The target was a bacterial polymerase beta nucleotidyltransferase domain-containing protein.

Target sequence: MLARIHTVEEIRTVVGKIAQRYGVQRVVLFGSYARGNATVNSDIDLRIDKGRLRGLFQLAGFQLDLQDTLNVRVDVVTTEGLDKRFLQRIMGEEVVLYEQS

Starting antibody Fv, numbered sequentially along each chain: VH: EVQLLESGGGLVQPGGSLRLSCAASGFSFYVYLDSWVRQAPGKGLEWVSSIYNAFHAAYYADSVKGRFTISRDNSKNTLYLQMNSLRAEDTAVYYCARYATLRSKNKQVTFVWGQGTTVTVSS VL: QAVLTQPASLSASPGASASLTCTLRSGISAEFLHIYWYQQKPGSPPQYLLRYSFGGLKQQGSGVPSRFSGSKDASANAGILLISGLQSEDEADYYCMIRLGIDEVFGGGTKLTVL

All structures and effects described here came from comparing computed predictions, not from measurement.

The first mutant changed light-chain Leu57, which lay against target Met1 and Thr69, to Phe. Predicted binding was improved, and this became the working design. The ring kept target Thr69 and exchanged Met1 for Val14 and Leu70, probably suiting the nonpolar surface of these helical residues.

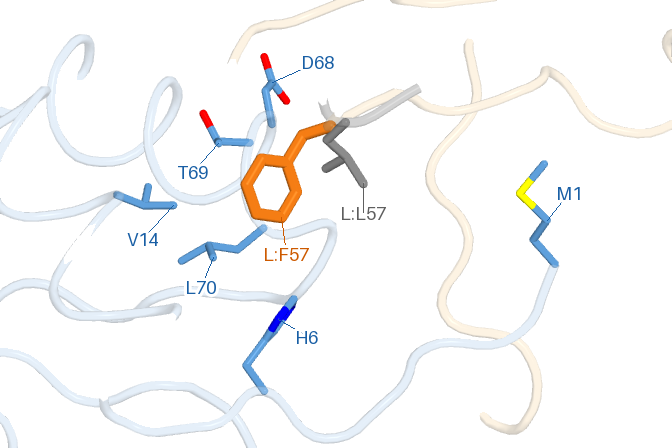
Light-chain Leu57 to Phe near target Val14, Thr69 and Leu70, with the old side chain gray, the new one orange and target residues blue. Here and below, any dashes link polar atoms that lie close in one sampled model; the description keeps to bonds found in a majority of the models.

Next came heavy-chain Tyr30 to Asp and Ala57 to Leu. The tyrosine had rested on target Arg73, while the alanine grazed target Leu56. The pair outperformed the working design in silico and was carried forward. The aspartate formed a salt bridge with target Arg73, and the leucine covered target Leu56 and Phe57. Charge pairing, added hydrophobic contact or both could have helped.

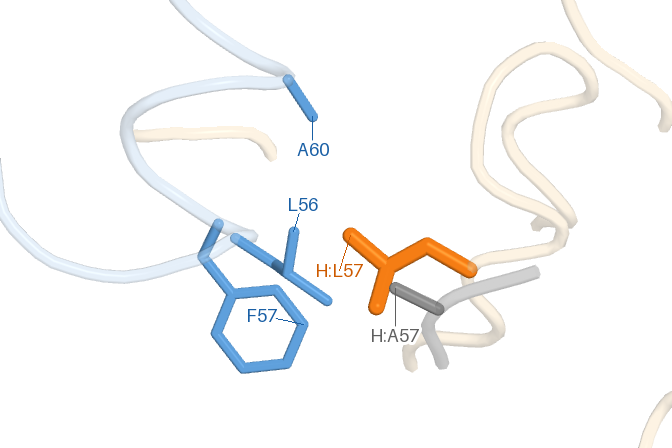
Heavy-chain Ala57 to Leu beside target Leu56, Phe57 and Ala60.

Heavy-chain Gln108 to Arg was paired with light-chain Gly101 to Asp. The glutamine had brushed target Met1 and Leu2; the glycine had no lasting contact. Predicted binding was much weaker, and neither edit was kept. The arginine only skimmed target Met1, and the aspartate target Tyr22 and Gly61. Such marginal contacts did not explain the loss.

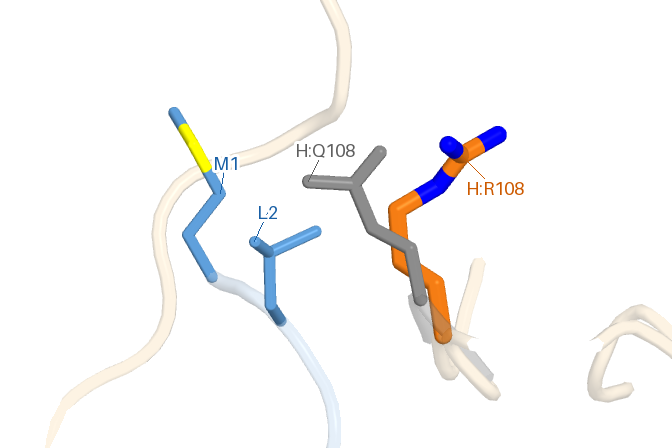
Heavy-chain Gln108 to Arg near target Met1 and Leu2.

Light-chain Ser53 to His enlarged a residue that just reached target Asp68. The edit was predicted to be deleterious and was dropped. Histidine met target Ile18 and hydrogen-bonded to Thr69, but contacts elsewhere disappeared, including the salt bridge from heavy-chain Asp30 to target Arg73. Accommodating the rigid ring may have disturbed the wider fit.

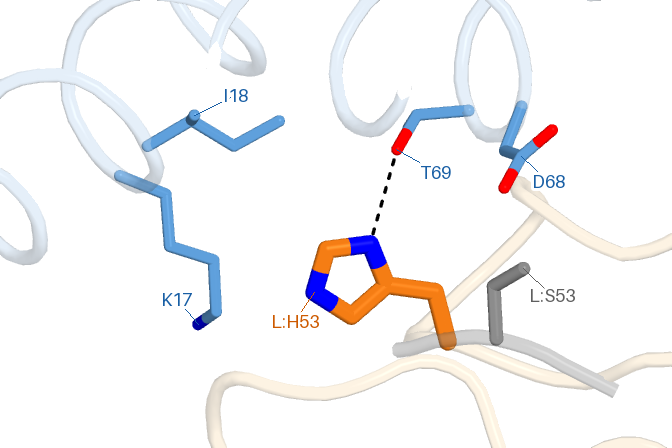
Light-chain Ser53 to His among target Ile18, Asp68 and Thr69.

Another mutant combined heavy-chain Tyr99 to Thr and Val109 to Ile. The tyrosine had leaned on target Asp68 and hydrogen-bonded to it, while the valine scarcely met target Asn71. It underperformed in silico and was set aside. Isoleucine made fuller contact with target Asn71, but threonine no longer reached the target. The cost could not be assigned to either edit alone.

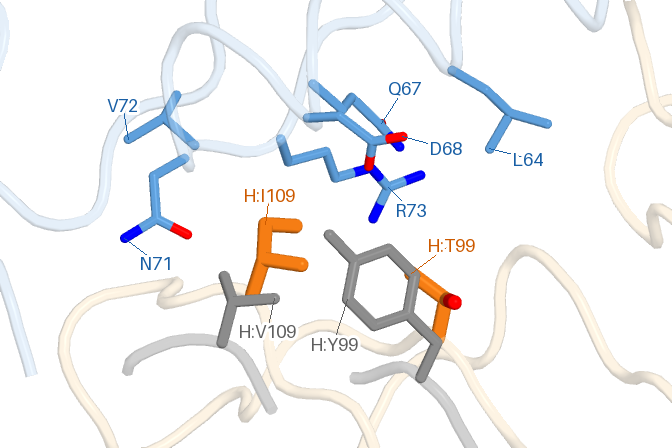
Heavy-chain Tyr99 to Thr and Val109 to Ile near target Asp68 and Asn71.

Light-chain Phe32 to Gln and Phe57 to Thr replaced two rings with polar groups. The first had lain against target Arg21, also bonding to it through the backbone; the second had covered target Val14 and Thr69. Predicted binding was sharply reduced, so the working design stood. No reliable pose emerged, leaving lost nonpolar contact only a possible explanation.

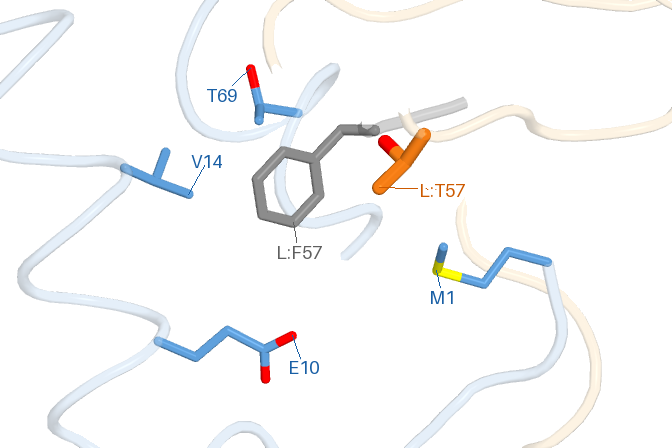
Light-chain Phe57 to Thr, overlaid on the earlier pose, near target Val14 and Thr69.

Light-chain Phe32 to Glu then accompanied light-chain His34 to Ile. The phenylalanine had contacted target Arg21, and the histidine had hydrogen-bonded to target Asp65 while touching Asp68 and Thr69. This combination was predicted to be beneficial and became the working design. Glutamate retained the backbone bond to target Arg21, and isoleucine sat against target Asp65 and Asp68. Light-chain Ser53 gained a hydrogen bond to target Thr69. A negative charge near the arginine, or a better fit around the isoleucine, may have contributed.

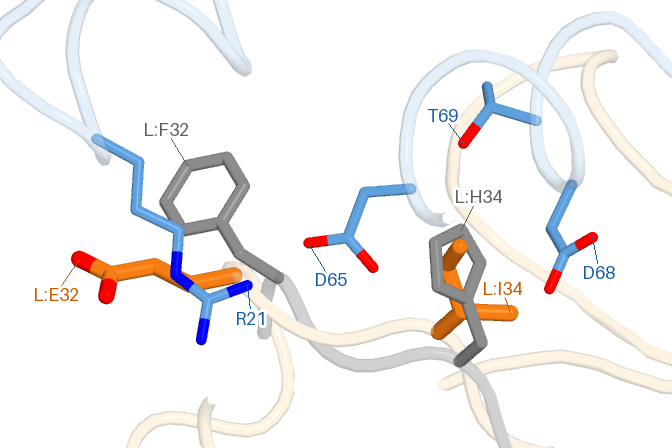
Light-chain Phe32 to Glu and His34 to Ile beside target Arg21, Asp65 and Asp68.

Light-chain Phe54 to Tyr and Phe57 to Val altered rings that shared target Val14 and also touched Lys17 and Thr69, respectively. Predicted binding was weaker, and both phenylalanines stayed. Tyrosine kept target Lys17 and valine kept target Thr69, but neither held Val14, suggesting that covering this hydrophobic side chain mattered.

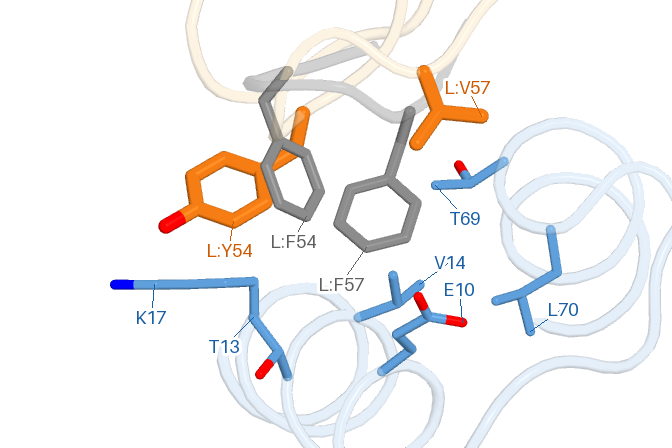
Light-chain Phe54 to Tyr and Phe57 to Val near target Val14, Lys17 and Thr69.

Light-chain Arg99 to Ile was tested alone. The arginine had rested on target Leu64 and formed a salt bridge with Asp68. The edit was predicted to be strongly deleterious and was discarded. The complex could not be placed with confidence, but a short, uncharged side chain could not supply that salt bridge, a likely reason for the loss.

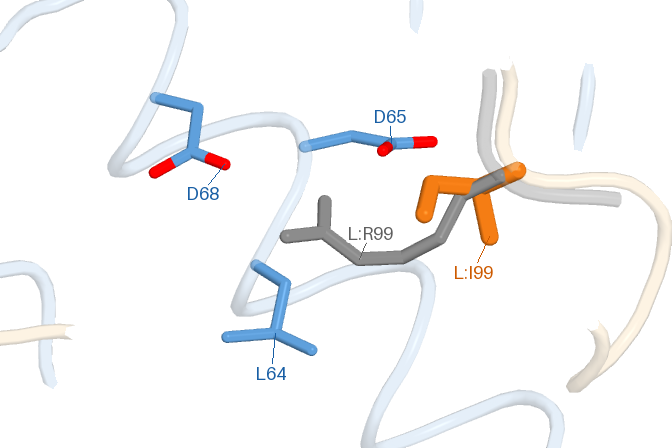
Light-chain Arg99 to Ile, overlaid on the earlier pose, beside target Leu64, Asp65 and Asp68.

Heavy-chain Leu57 to Tyr came with light-chain Ile34 to His. The leucine had contacted target Leu56 and Phe57, and the isoleucine target Asp65 and Asp68. The mutant underperformed badly in silico and was not retained. Tyrosine kept the same partners and histidine hydrogen-bonded to target Asp65, yet heavy-chain Tyr59 lost target Phe57 and light-chain Ser53 lost its bond to target Thr69. Either ring may have displaced its neighbors.

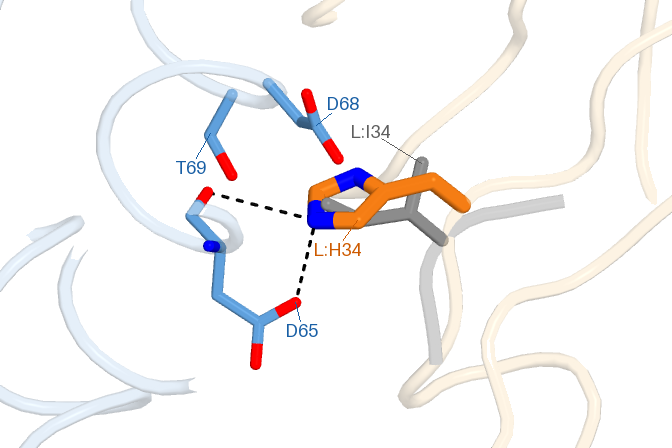
Light-chain Ile34 to His beside target Asp65, Asp68 and Thr69.

The following mutant carried light-chain Glu32 to Lys and Arg51 to Ala. The glutamate had made a backbone bond to target Arg21; the arginine, a framework residue, had hydrogen-bonded to target Asn71 and the Asp68 backbone. Predicted binding was greatly reduced, and the pair was dropped. There was no dependable pose to inspect. Repulsion from target Arg21 and loss of the framework bonds were both plausible causes.

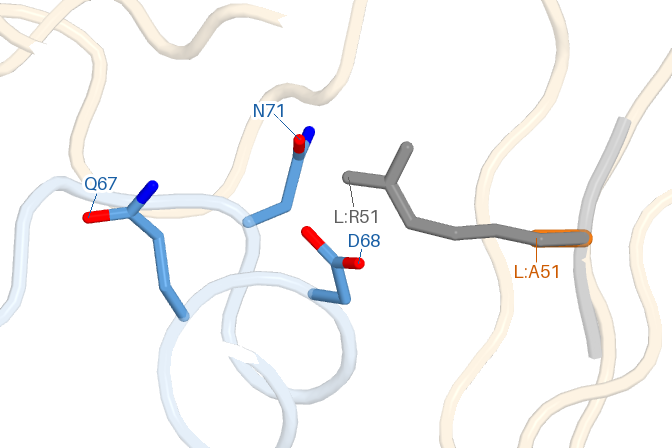
Light-chain Arg51 to Ala, overlaid on the earlier pose, near target Asp68 and Asn71.

Heavy-chain Tyr52 to Ala and Tyr99 to Ser shortened two residues lying on target Leu64. The former had also touched target Ala60 and hydrogen-bonded to Gln63, while the latter had bonded to target Asp68. Predicted binding was essentially unchanged, and the working design was retained. Neither replacement made steady contact, so both rings appeared dispensable here. This cast some suspicion on the earlier heavy-chain Val109 to Ile edit, although its background and partner edit differed.

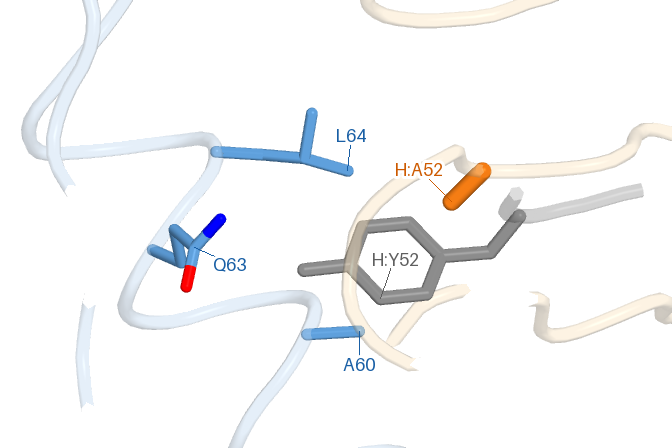
Heavy-chain Tyr52 to Ala near target Ala60, Gln63 and Leu64.

Light-chain Tyr36 to Phe removed a hydroxyl that had hydrogen-bonded to target Asp68. The edit was predicted to be neutral and was not adopted. The ring still lay against that aspartate, whose other polar partners probably made the bond redundant.

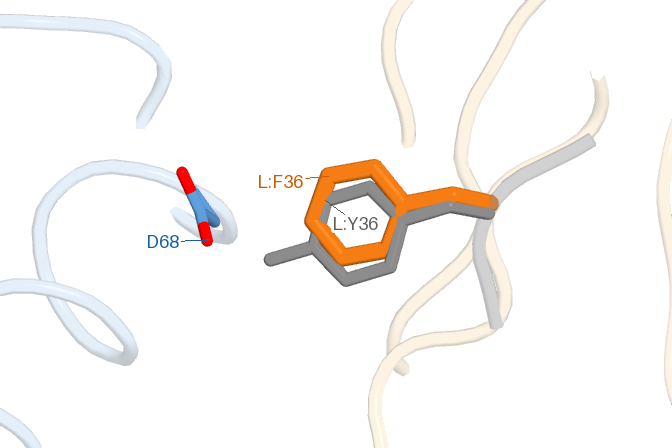
Light-chain Tyr36 to Phe beside target Asp68.

Heavy-chain Asn106 to Trp was combined with light-chain Glu32 to Gln. The asparagine had nestled against target loop residues Ala3 and Val40, and the glutamate had its backbone bond to target Arg21. Predicted binding was far weaker, and both edits were rejected. The pose shifted, neither new residue held a steady contact, and heavy-chain Leu57 left target Leu56. Tryptophan may have been too bulky, though the lost negative charge could also have mattered.

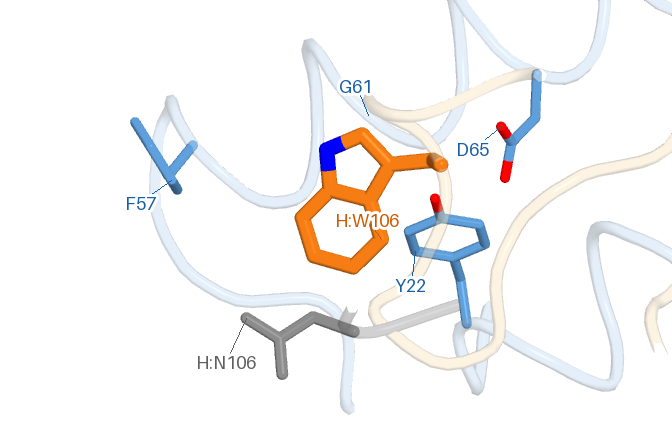
Heavy-chain Asn106 to Trp, with the old binder overlaid on the new pose and target Tyr22, Phe57, Gly61 and Asp65 drawn.

Light-chain Tyr36 to Phe returned alongside light-chain Ile102 to Leu. The tyrosine had bonded to target Asp68, and the isoleucine had touched target Phe57 and Ala60. In silico, the mutant roughly matched the working design and did not replace it. Both new side chains kept those neighbors, without the hydrogen bond, suggesting that either aliphatic shape suited the patch around target Phe57.

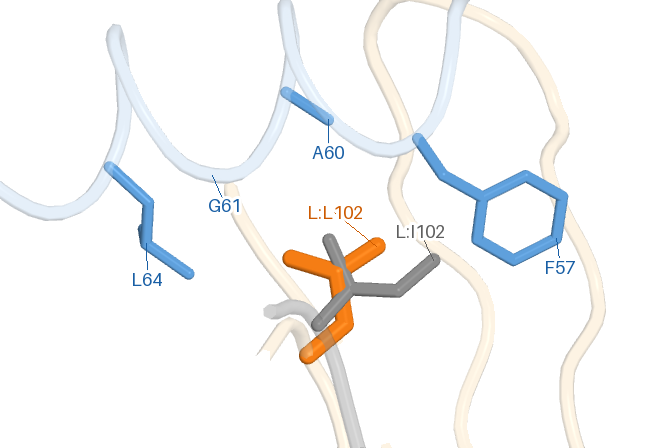
Light-chain Ile102 to Leu near target Phe57, Ala60 and Leu64.

Heavy-chain Phe55 to Leu and Leu57 to Pro changed CDR-H2 residues that shared target Leu56 and reached Leu59 and Phe57, respectively. Predicted binding was reduced, so neither was carried forward. Only contact with target Leu56 remained, and the new leucine's was faint. The smaller side chains probably left this hydrophobic patch less covered, and proline may also have constrained the loop.

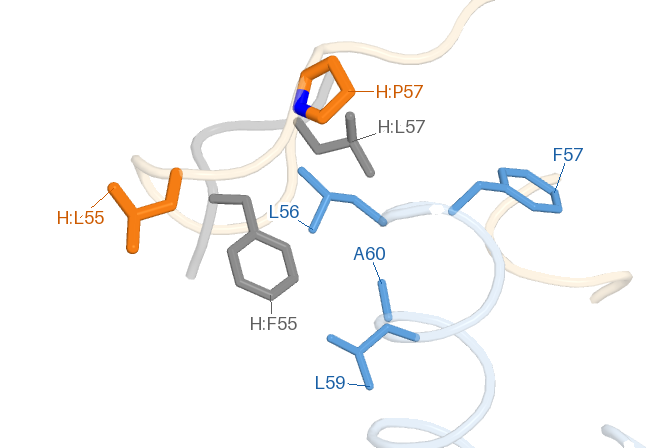
Heavy-chain Phe55 to Leu and Leu57 to Pro near target Leu56, Phe57 and Leu59.

Light-chain Ser53 to Gln lengthened a residue that had touched and hydrogen-bonded to target Thr69. It was predicted to be neutral, and serine stayed. Glutamine kept the contact without the bond, while light-chain Phe57 gained target Leu70 and light-chain Phe54 lost target Val14. Its flexibility may have made it easier to accommodate than histidine.

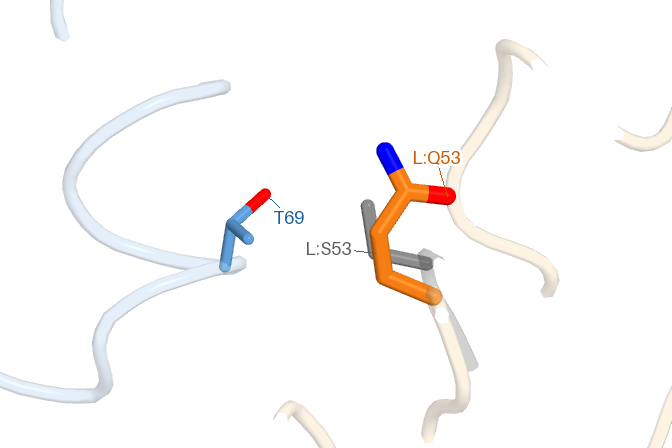
Light-chain Ser53 to Gln beside target Thr69.

The best design overall carried heavy-chain Tyr30 to Asp and Ala57 to Leu, with light-chain Phe32 to Glu, His34 to Ile and Leu57 to Phe. It far outperformed the starting antibody in silico, with a confidently modelled interface.

Final sequence: VH: EVQLLESGGGLVQPGGSLRLSCAASGFSFDVYLDSWVRQAPGKGLEWVSSIYNAFHLAYYADSVKGRFTISRDNSKNTLYLQMNSLRAEDTAVYYCARYATLRSKNKQVTFVWGQGTTVTVSS VL: QAVLTQPASLSASPGASASLTCTLRSGISAEELIIYWYQQKPGSPPQYLLRYSFGGFKQQGSGVPSRFSGSKDASANAGILLISGLQSEDEADYYCMIRLGIDEVFGGGTKLTVL

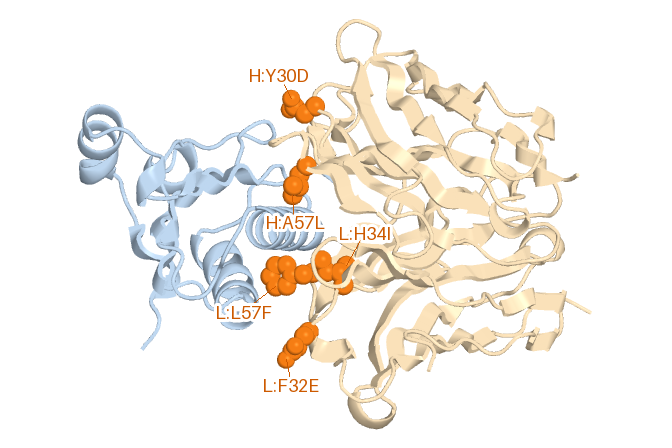
The final complex, with the target pale blue, the binder pale orange and side chains differing from the start as orange spheres.

The predictions favored a positive charge facing target Asp68, flanked by hydrophobic cover. Light-chain Arg99 had the clearest support, whereas hydrogen bonds to that aspartate from light-chain Tyr36 or heavy-chain Tyr99 appeared optional. Around target Val14 and Thr69, phenylalanine was preferred at light-chain position 57 and, less certainly, 54. Around target Leu56 and Phe57, the favored combination was heavy-chain Phe55 and Leu57, with Ile or Leu at light-chain position 102.

On the evidence of paired edits only, the predictions also favored acidic heavy-chain Asp30 and light-chain Glu32 near target Arg73 and Arg21, aliphatic light-chain Ile34, and retention of light-chain Arg51 and compact heavy-chain Asn106. They argued against removing the central salt bridge, shrinking the flanking hydrophobic residues, or placing histidine at light-chain position 53, where new local contacts came with losses elsewhere.